# Reading a minibinder's interface with a biotin ligase

Our target was biotin--[biotin carboxyl-carrier protein] ligase from Lachnospiraceae, possibly a single domain of the full protein. Enzymes of this family attach biotin to carrier proteins.

Target sequence: MLNDIRYEYFESVDSTNDRIKSRAHEEESQGLVISAGQQTAGKGRIGRKWESPSHDSIATSILLRPEEIKLDSIPTITVVAAMAVRDALYRIYGLDGQIKWPNDIVLGGKKICGILTEMEMKDNKVWFVVVGIGVNVHNRSFPEDIAFKATSVDLELEKVGGGQGHREELTKEIWNSFKKYYNIFIETQDMTGLKEEYEKHLANRGNRVRIEDRENSYEAVALGINDKGELIVEVDSEERIIRTGEVSVRGIYGYV

The site included two exposed strands, a partly hydrophobic helical patch and the surrounding loops. We began with a 63-residue minibinder, in which two helices lay between a first and a second strand.

Starting sequence: MRFPFLDVSAHDKEDAIVLLEAFLDYYAERGDEEAERLLERALEEVRRSPDDASFDFVLASEF

Computed backbone of the complex, before any changes:
Amino acid sequence: MLNDIRYEYFESVDSTNDRIKSRAHEEESQGLVISAGQQTAGKGRIGRKWESPSHDSIATSILLRPEEIKLDSIPTITVVAAMAVRDALYRIYGLDGQIKWPNDIVLGGKKICGILTEMEMKDNKVWFVVVGIGVNVHNRSFPEDIAFKATSVDLELEKVGGGQGHREELTKEIWNSFKKYYNIFIETQDMTGLKEEYEKHLANRGNRVRIEDRENSYEAVALGINDKGELIVEVDSEERIIRTGEVSVRGIYGYV
Amino acid sequence: MRFPFLDVSAHDKEDAIVLLEAFLDYYAERGDEEAERLLERALEEVRRSPDDASFDFVLASEF
């Protein structure tokens, strides 16, 4: 169970995920949140970096220490975090964000949030998990290669005559919503108690999506998720489950 | 393109094996032969590594 959430804020760090990992190695307990005004080495998906100009984006990460959790349930925590961000954006700003499975939040097809979960093993079990969340809040321009597919809270509020975003308020609402959903998730270590609510906000549900398998791509219809949080699609009138994780070795270290 | 949603650090060979075997068992129960083959190849690579090696893994979706 996630109970107490403790907040620390820094003007600039390398990565909020890395600051959480450093504290986890110093035996920090579950529930520490580190947020930053700027990340100089922000992390994202493979082949991408999460970059933010000074103080425009939320960069926030939480330390989790789940006890006796199944290893194959850890990827589902990212799916839970997506629910929390989507919920917070709607509750505070009325922005009806949709979840692009597994770890993006979009508005009008444009990305506003990314999520990165990291885990460290020790003594044959999960030692800790870090969930990192980046949200575009005040950003009004983006790097050329992503400008047409990215948006921010302020840009979306402008479209409906609203005000502006507030990074601290949204950060706290995100982690309050995450605490609620995570505590439901951890009871069963799956999406059994969350699936129906998640599917209400799944982007492109009932519509065509492109599935990019390593060497192949194909079109399918997104149907929903299973209890594990894996995407269910339809291809040629047959259901197919898209895996939540494909494990690959990225690096082997330490034996020079 | 790959879209990681879980990065894993395993500080020794046994931790890496435990992780990979858990996912292998999961996909074996589901009859996912392609995932099983990929995980078996990763296990072979880890088992050939020195006992004191550490590993970074990516759990990703190609979506």

Every structure and binding outcome here was computed, and none was measured. A script chose the mutations, and each candidate was built on the current lead and compared with it. Mutations always refer to the binder.

## The first helix and its neighbors

Let's begin with D15P, which was predicted to be harmful for binding. Near the start of the first helix, the aspartate had rested against target M121 and K122 and hydrogen-bonded to the backbone of target N124. Proline kept only the M121 contact. Its ring offers no polar group for that bond, which probably contributed, although contacts also shifted along the binder's first strand.

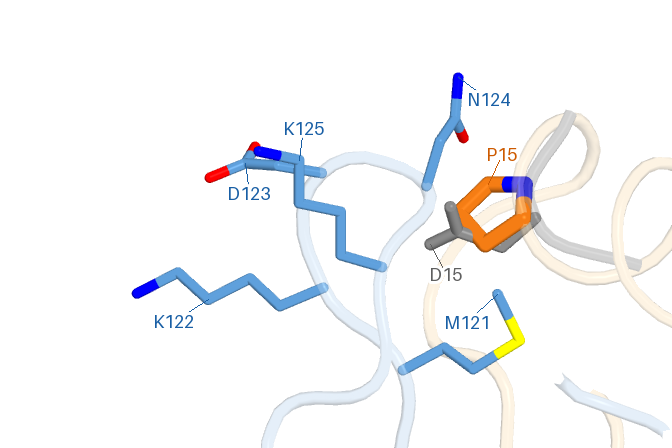
D15P beside target residues M121 to K125, with the old side chain gray, the new one orange and the target's residues blue. In every panel, a dashed line is a polar contact in that particular model; the discussion ignores those that don't recur across predictions.

Looking at F5L+S61E, one mutation in each strand, the computed verdict was unfavorable. Binder F5 had nestled among target P75, T78, P102, N103, T244 and G245, while binder S61 lay against target W101. The candidate could not be placed reliably. Shrinking a well-surrounded ring could cost packing, and so could putting a charge beside tryptophan, but we could not separate the two.

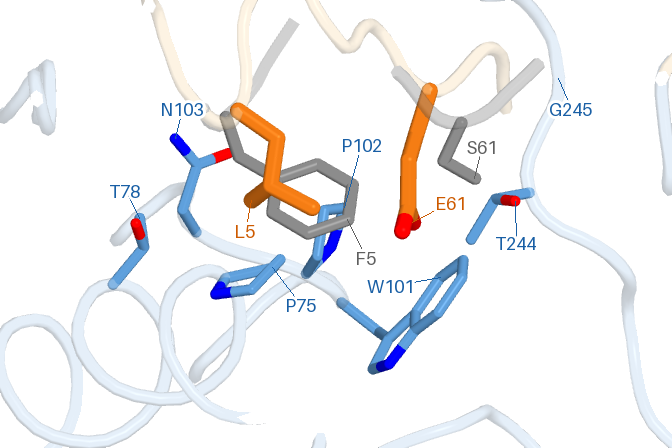
F5L+S61E with target P75, T78, W101, P102, N103, T244 and G245.

So here was the deal with R30A: it was predicted to bind worse. This first-helix arginine had formed a salt bridge with target E230, whereas alanine merely leaned on target R243. The bridge from binder D7 to target R250 disappeared too. Losing those charge pairs seemed a reasonable explanation.

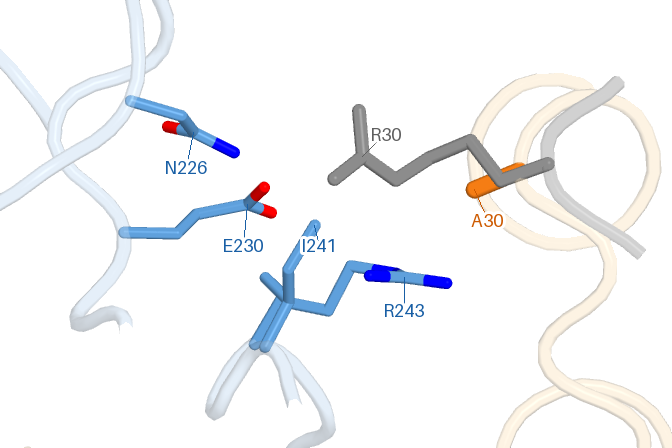
R30A with target N226, E230, I241 and R243.

## Along the strands

For modelled binding, P50T was very harmful. This proline sat in the loop before the second strand, with no steady hold on the target, and the threonine candidate had no dependable pose. Contacts did not explain the result. Perhaps proline's rigidity had helped position the strand.

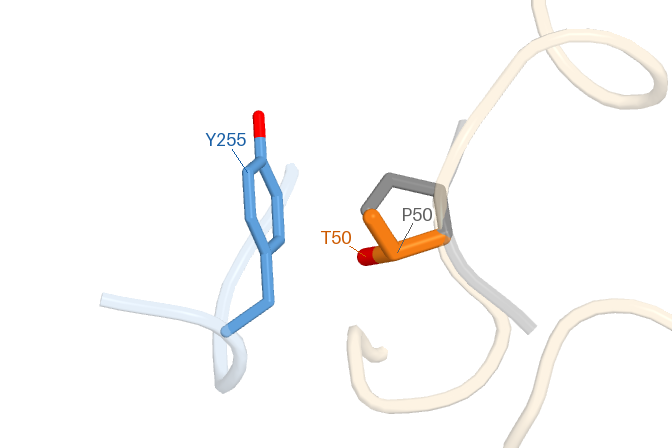
P50T near target Y255, with the variant laid onto the earlier design's pose.

With D56Y, the predicted verdict was unfavorable. In the second strand, D56 had made backbone hydrogen bonds with target R250 and G251 and rested on target Y253. The tyrosine version's placement was uncertain. Tyrosine has the same backbone groups, so I would suspect that its bulk or the missing negative charge disturbed the pairing.

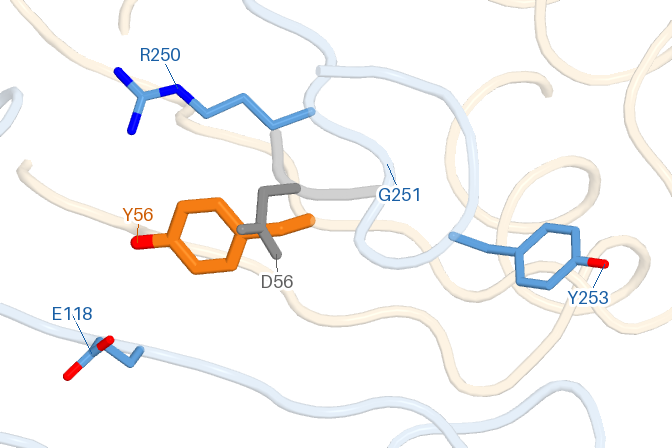
D56Y with target E118, R250, G251 and Y253.

Then came S9T, and it was predicted to bind better. At the end of the first strand, both serine and threonine made backbone hydrogen bonds with target M119 and M121 and touched target E120. A few contacts elsewhere even faded, so the contacts offered no explanation. Threonine branches close to the backbone and favors strands, which may have steadied this one. This candidate became the current lead.

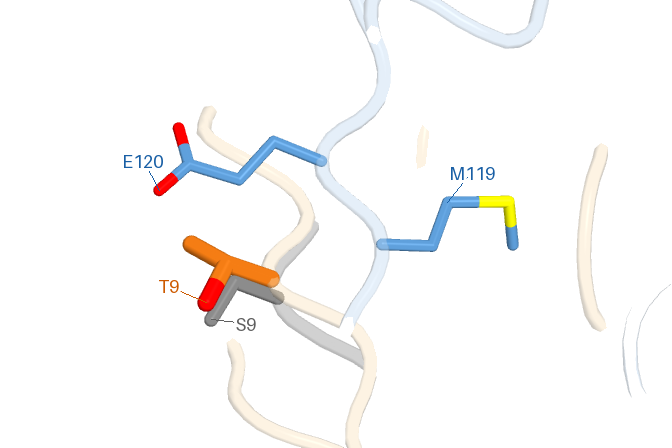
S9T with target M119 and E120.

Back in the second strand, S54E+D56I was harmful to predicted binding. Glutamate settled against target I252, which serine had only grazed. Isoleucine, however, lost the aspartate's backbone bond to target R250, and binder V58 lost its own to target S248. The strand pairing appeared to loosen, though neither mutation could be blamed alone.

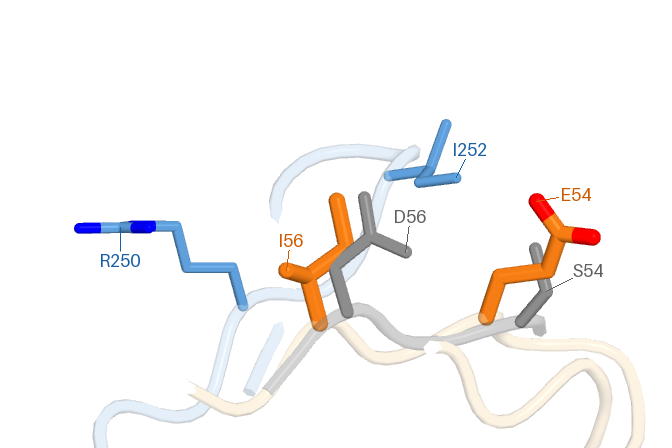
S54E+D56I with target R250 and I252.

## Around the rim

For E14D, the computed verdict was neutral. The glutamate, early in the first helix, had touched and hydrogen-bonded to target N124, and the shorter aspartate hardly reached it. Next door, binder D15 gained a bond to the backbone of target D123, possibly compensating. The current lead kept E14.

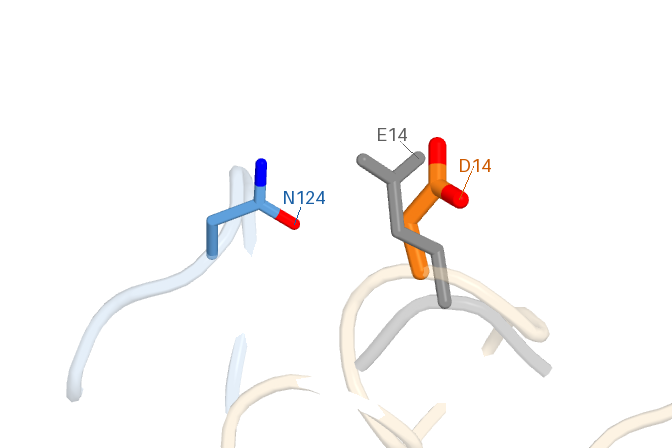
E14D beside target N124.

What about F63R, at the binder's tail? It was predicted to bind about the same. Phenylalanine had lain against target W101, I211 and L231, while arginine ended up near the like charges of target K100 and K149. That sounded costly, but evidently this terminal packing mattered little to the prediction. The mutation was not carried forward.

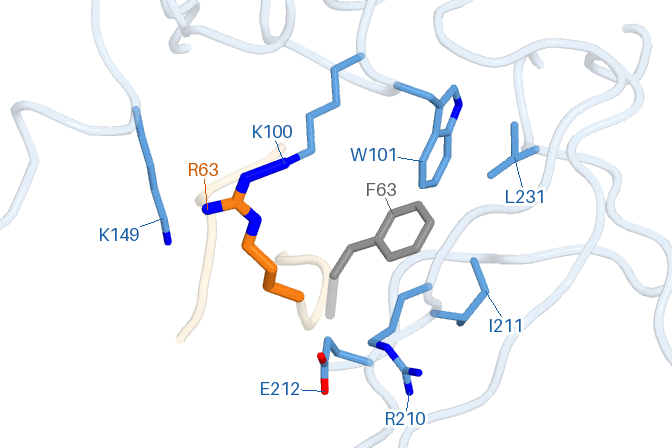
F63R with target K100, W101, K149, I211 and L231 among the residues drawn.

## From the second strand to the helical face

In the model, D56M+V58Y was detrimental to binding. Methionine lost the backbone bond to target R250 and only brushed the neighborhood. Tyrosine preserved valine's backbone bond to target S248 but gave up its packing against R250. The share of each mutation was unclear, but here was another larger, uncharged residue at position 56 in a poorer candidate.

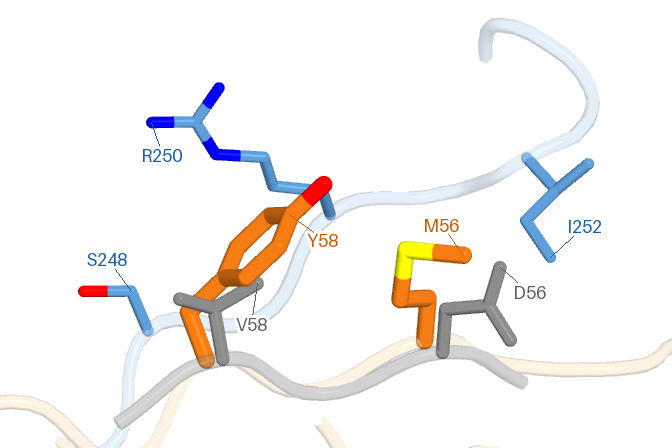
D56M+V58Y with target S248, R250 and I252.

Turning to F23Q, the predicted verdict was strongly unfavorable. From the middle of the first helix, phenylalanine had covered target L71, D72 and P75. Glutamine left that patch and touched target V247. A flexible polar side chain was presumably a poor substitute for a broad ring against leucine and proline.

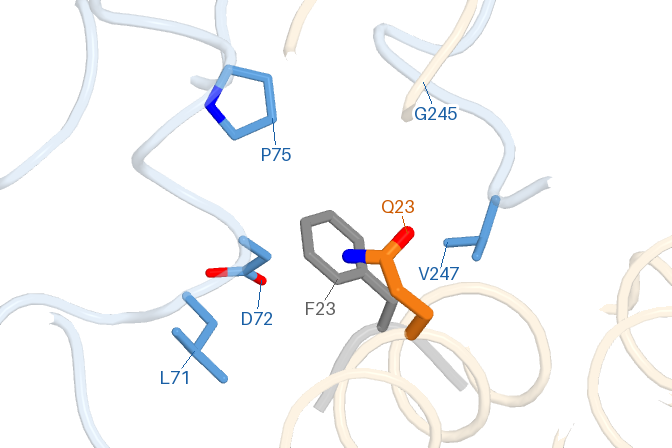
F23Q with target L71, D72, P75, G245 and V247.

## The first helix and the loop before it

Here was the story with E14S: it was expected to bind better. Serine kept the hydrogen bond to target N124 while shedding glutamate's packing and charge. Binder D15 again reached the backbone of target D123, but that had also happened with E14D, without benefit. A small, uncharged hydrogen-bonding group may simply have suited this spot beside an acidic residue. E14S joined S9T in the current lead.

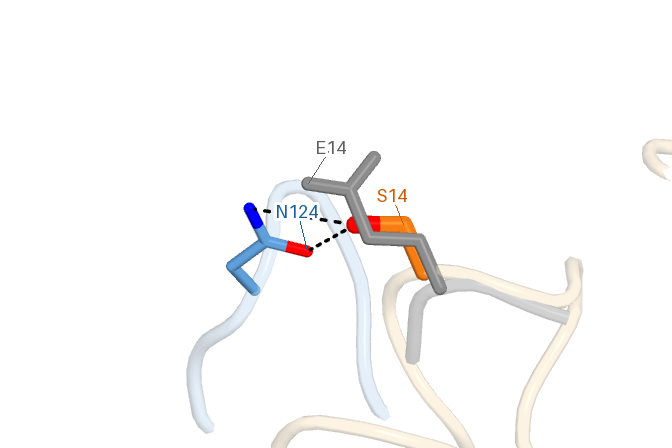
E14S beside target N124.

For predicted binding, H11Q was harmful. In the loop after the first strand, histidine and glutamine both hydrogen-bonded to target E120, and nothing else changed appreciably. The contacts left this one unexplained, though the ring's shape may have mattered.

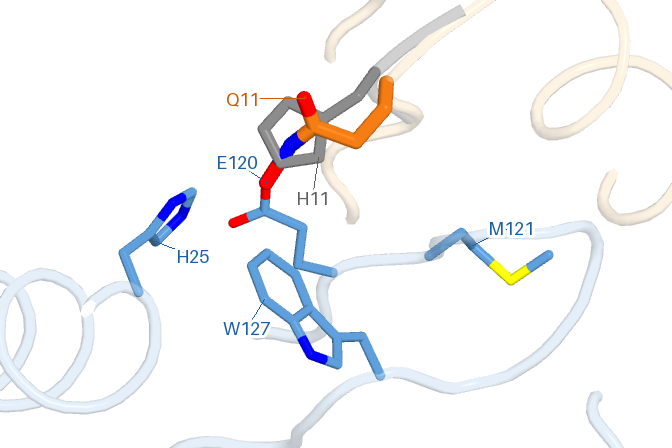
H11Q with target H25, E120, M121 and W127.

Looking at L20E+F23N, both in the first helix, the modelled verdict was strongly unfavorable. Leucine had only skimmed target V247, while phenylalanine had covered target L71, D72 and P75. Neither replacement made a lasting contact, the binder shifted, and its D32 lost a salt bridge to target R243. This agreed with F23Q, although L20E may have added to the damage.

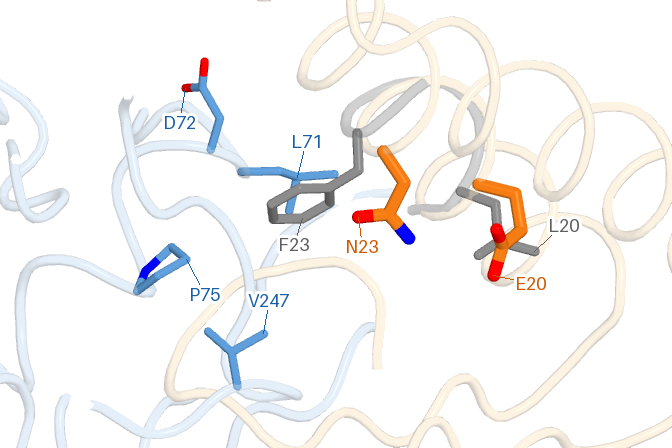
L20E+F23N with target L71, D72, P75 and V247.

## The strands and the second helix

As for S54D, it was predicted to bind worse. Serine, at the start of the second strand, had no steady target contact in that lead, and aspartate only grazed target G251 and Y255. No lost contact accounted for the drop. As in the earlier pair containing S54E, an added negative charge near binder D56 might have been unwelcome.

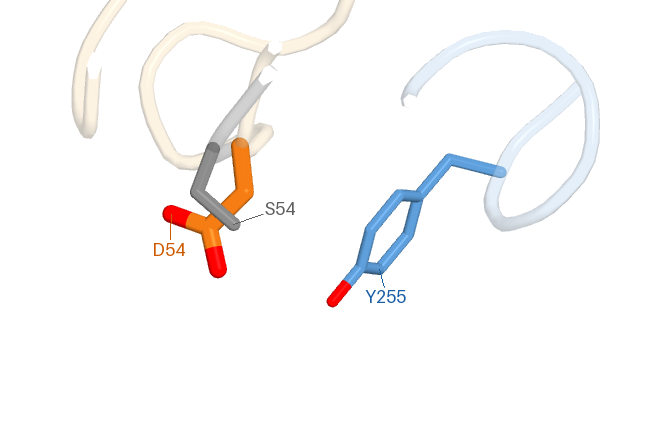
S54D near target Y255.

For computed binding, D7N+A35G was beneficial. In the first strand, aspartate had sat close to the like charge of target E118. Asparagine kept the backbone bonds to target T117 and M119, and now hydrogen-bonded to E118. In the second helix, glycine gave up alanine's contact with target G245. Meanwhile, binder S54 and D56 gained bonds to target Y253, and D56 another to target G251. Relieving the repulsion was an attractive explanation, but neither mutation was tested alone. Both entered the current lead.

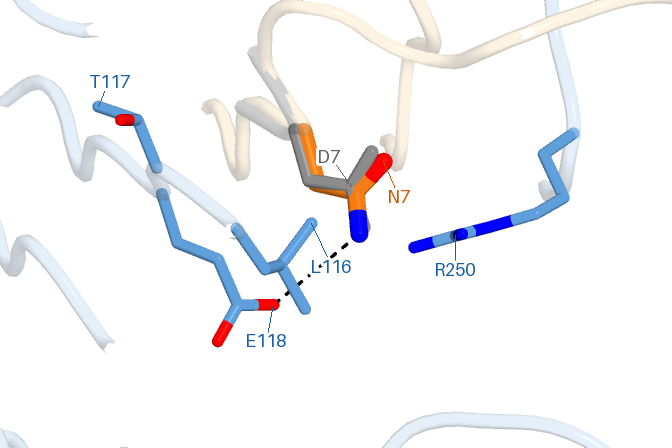
D7N with target L116, T117, E118 and R250.

With F55M, the predicted verdict was unfavorable. Both side chains lay against target I252 from the second strand. Elsewhere, binder Y26 lost contact with target K228, while binder R30 regained its bridge to target E230. These mixed changes settled little, though a rigid ring may have fitted isoleucine better than flexible methionine.

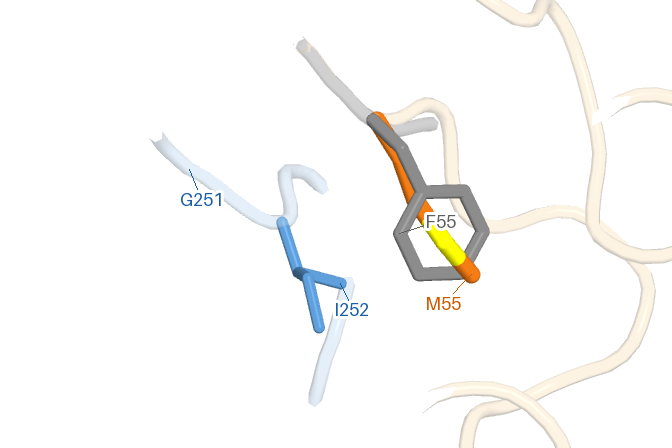
F55M with target G251 and I252.

## What this target wants from a binder

The best design carried D7N+S9T+E14S+A35G. It was predicted to bind far better than the starting design, with a confidently modelled interface.

Final sequence: MRFPFLNVTAHDKSDAIVLLEAFLDYYAERGDEEGERLLERALEEVRRSPDDASFDFVLASEF

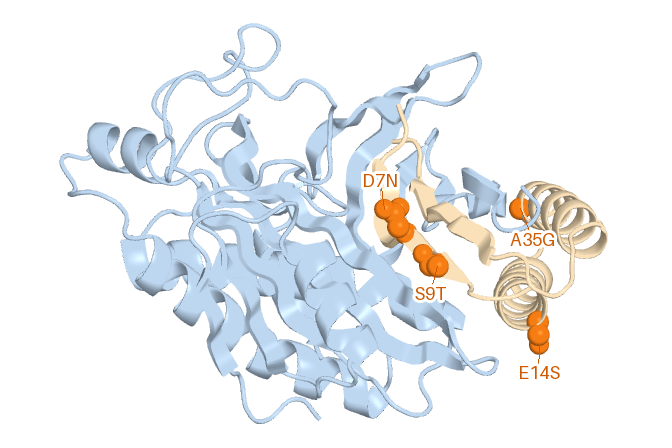
The final complex, with the target pale blue, the binder pale orange and side chains that differ from the start shown as orange spheres.

So what should you take home? The predictions favored a binder that paired a strand with each of two target segments, T117 to M121 and E246 to Y253. On the first binder strand, they favored threonine at position 9 and neutral asparagine at 7, facing target E118, although N7 was only tested alongside G35. On the second, they favored keeping S54, aromatic F55 and short, acidic D56.

Between the strands, the clearest preference was for binder F23, whose ring covered target L71 and P75. Binder F5 also looked well placed, but was never mutated alone. At the rim, the predictions favored polar side chains: H11 beside target E120, and small S14 and D15 at the loop around target N124. They also preferred arginine to alanine at binder position 30, even though its salt bridge came and went.

They argued against polar replacements at binder position 23, bulky uncharged residues at 56, acids at 54 and proline at 15, while position 63 tolerated arginine. And they strongly favored keeping binder P50, which touched target Y255 in the final model but had no steady contact when it was mutated. A residue's contacts alone did not tell us whether it was safe to change.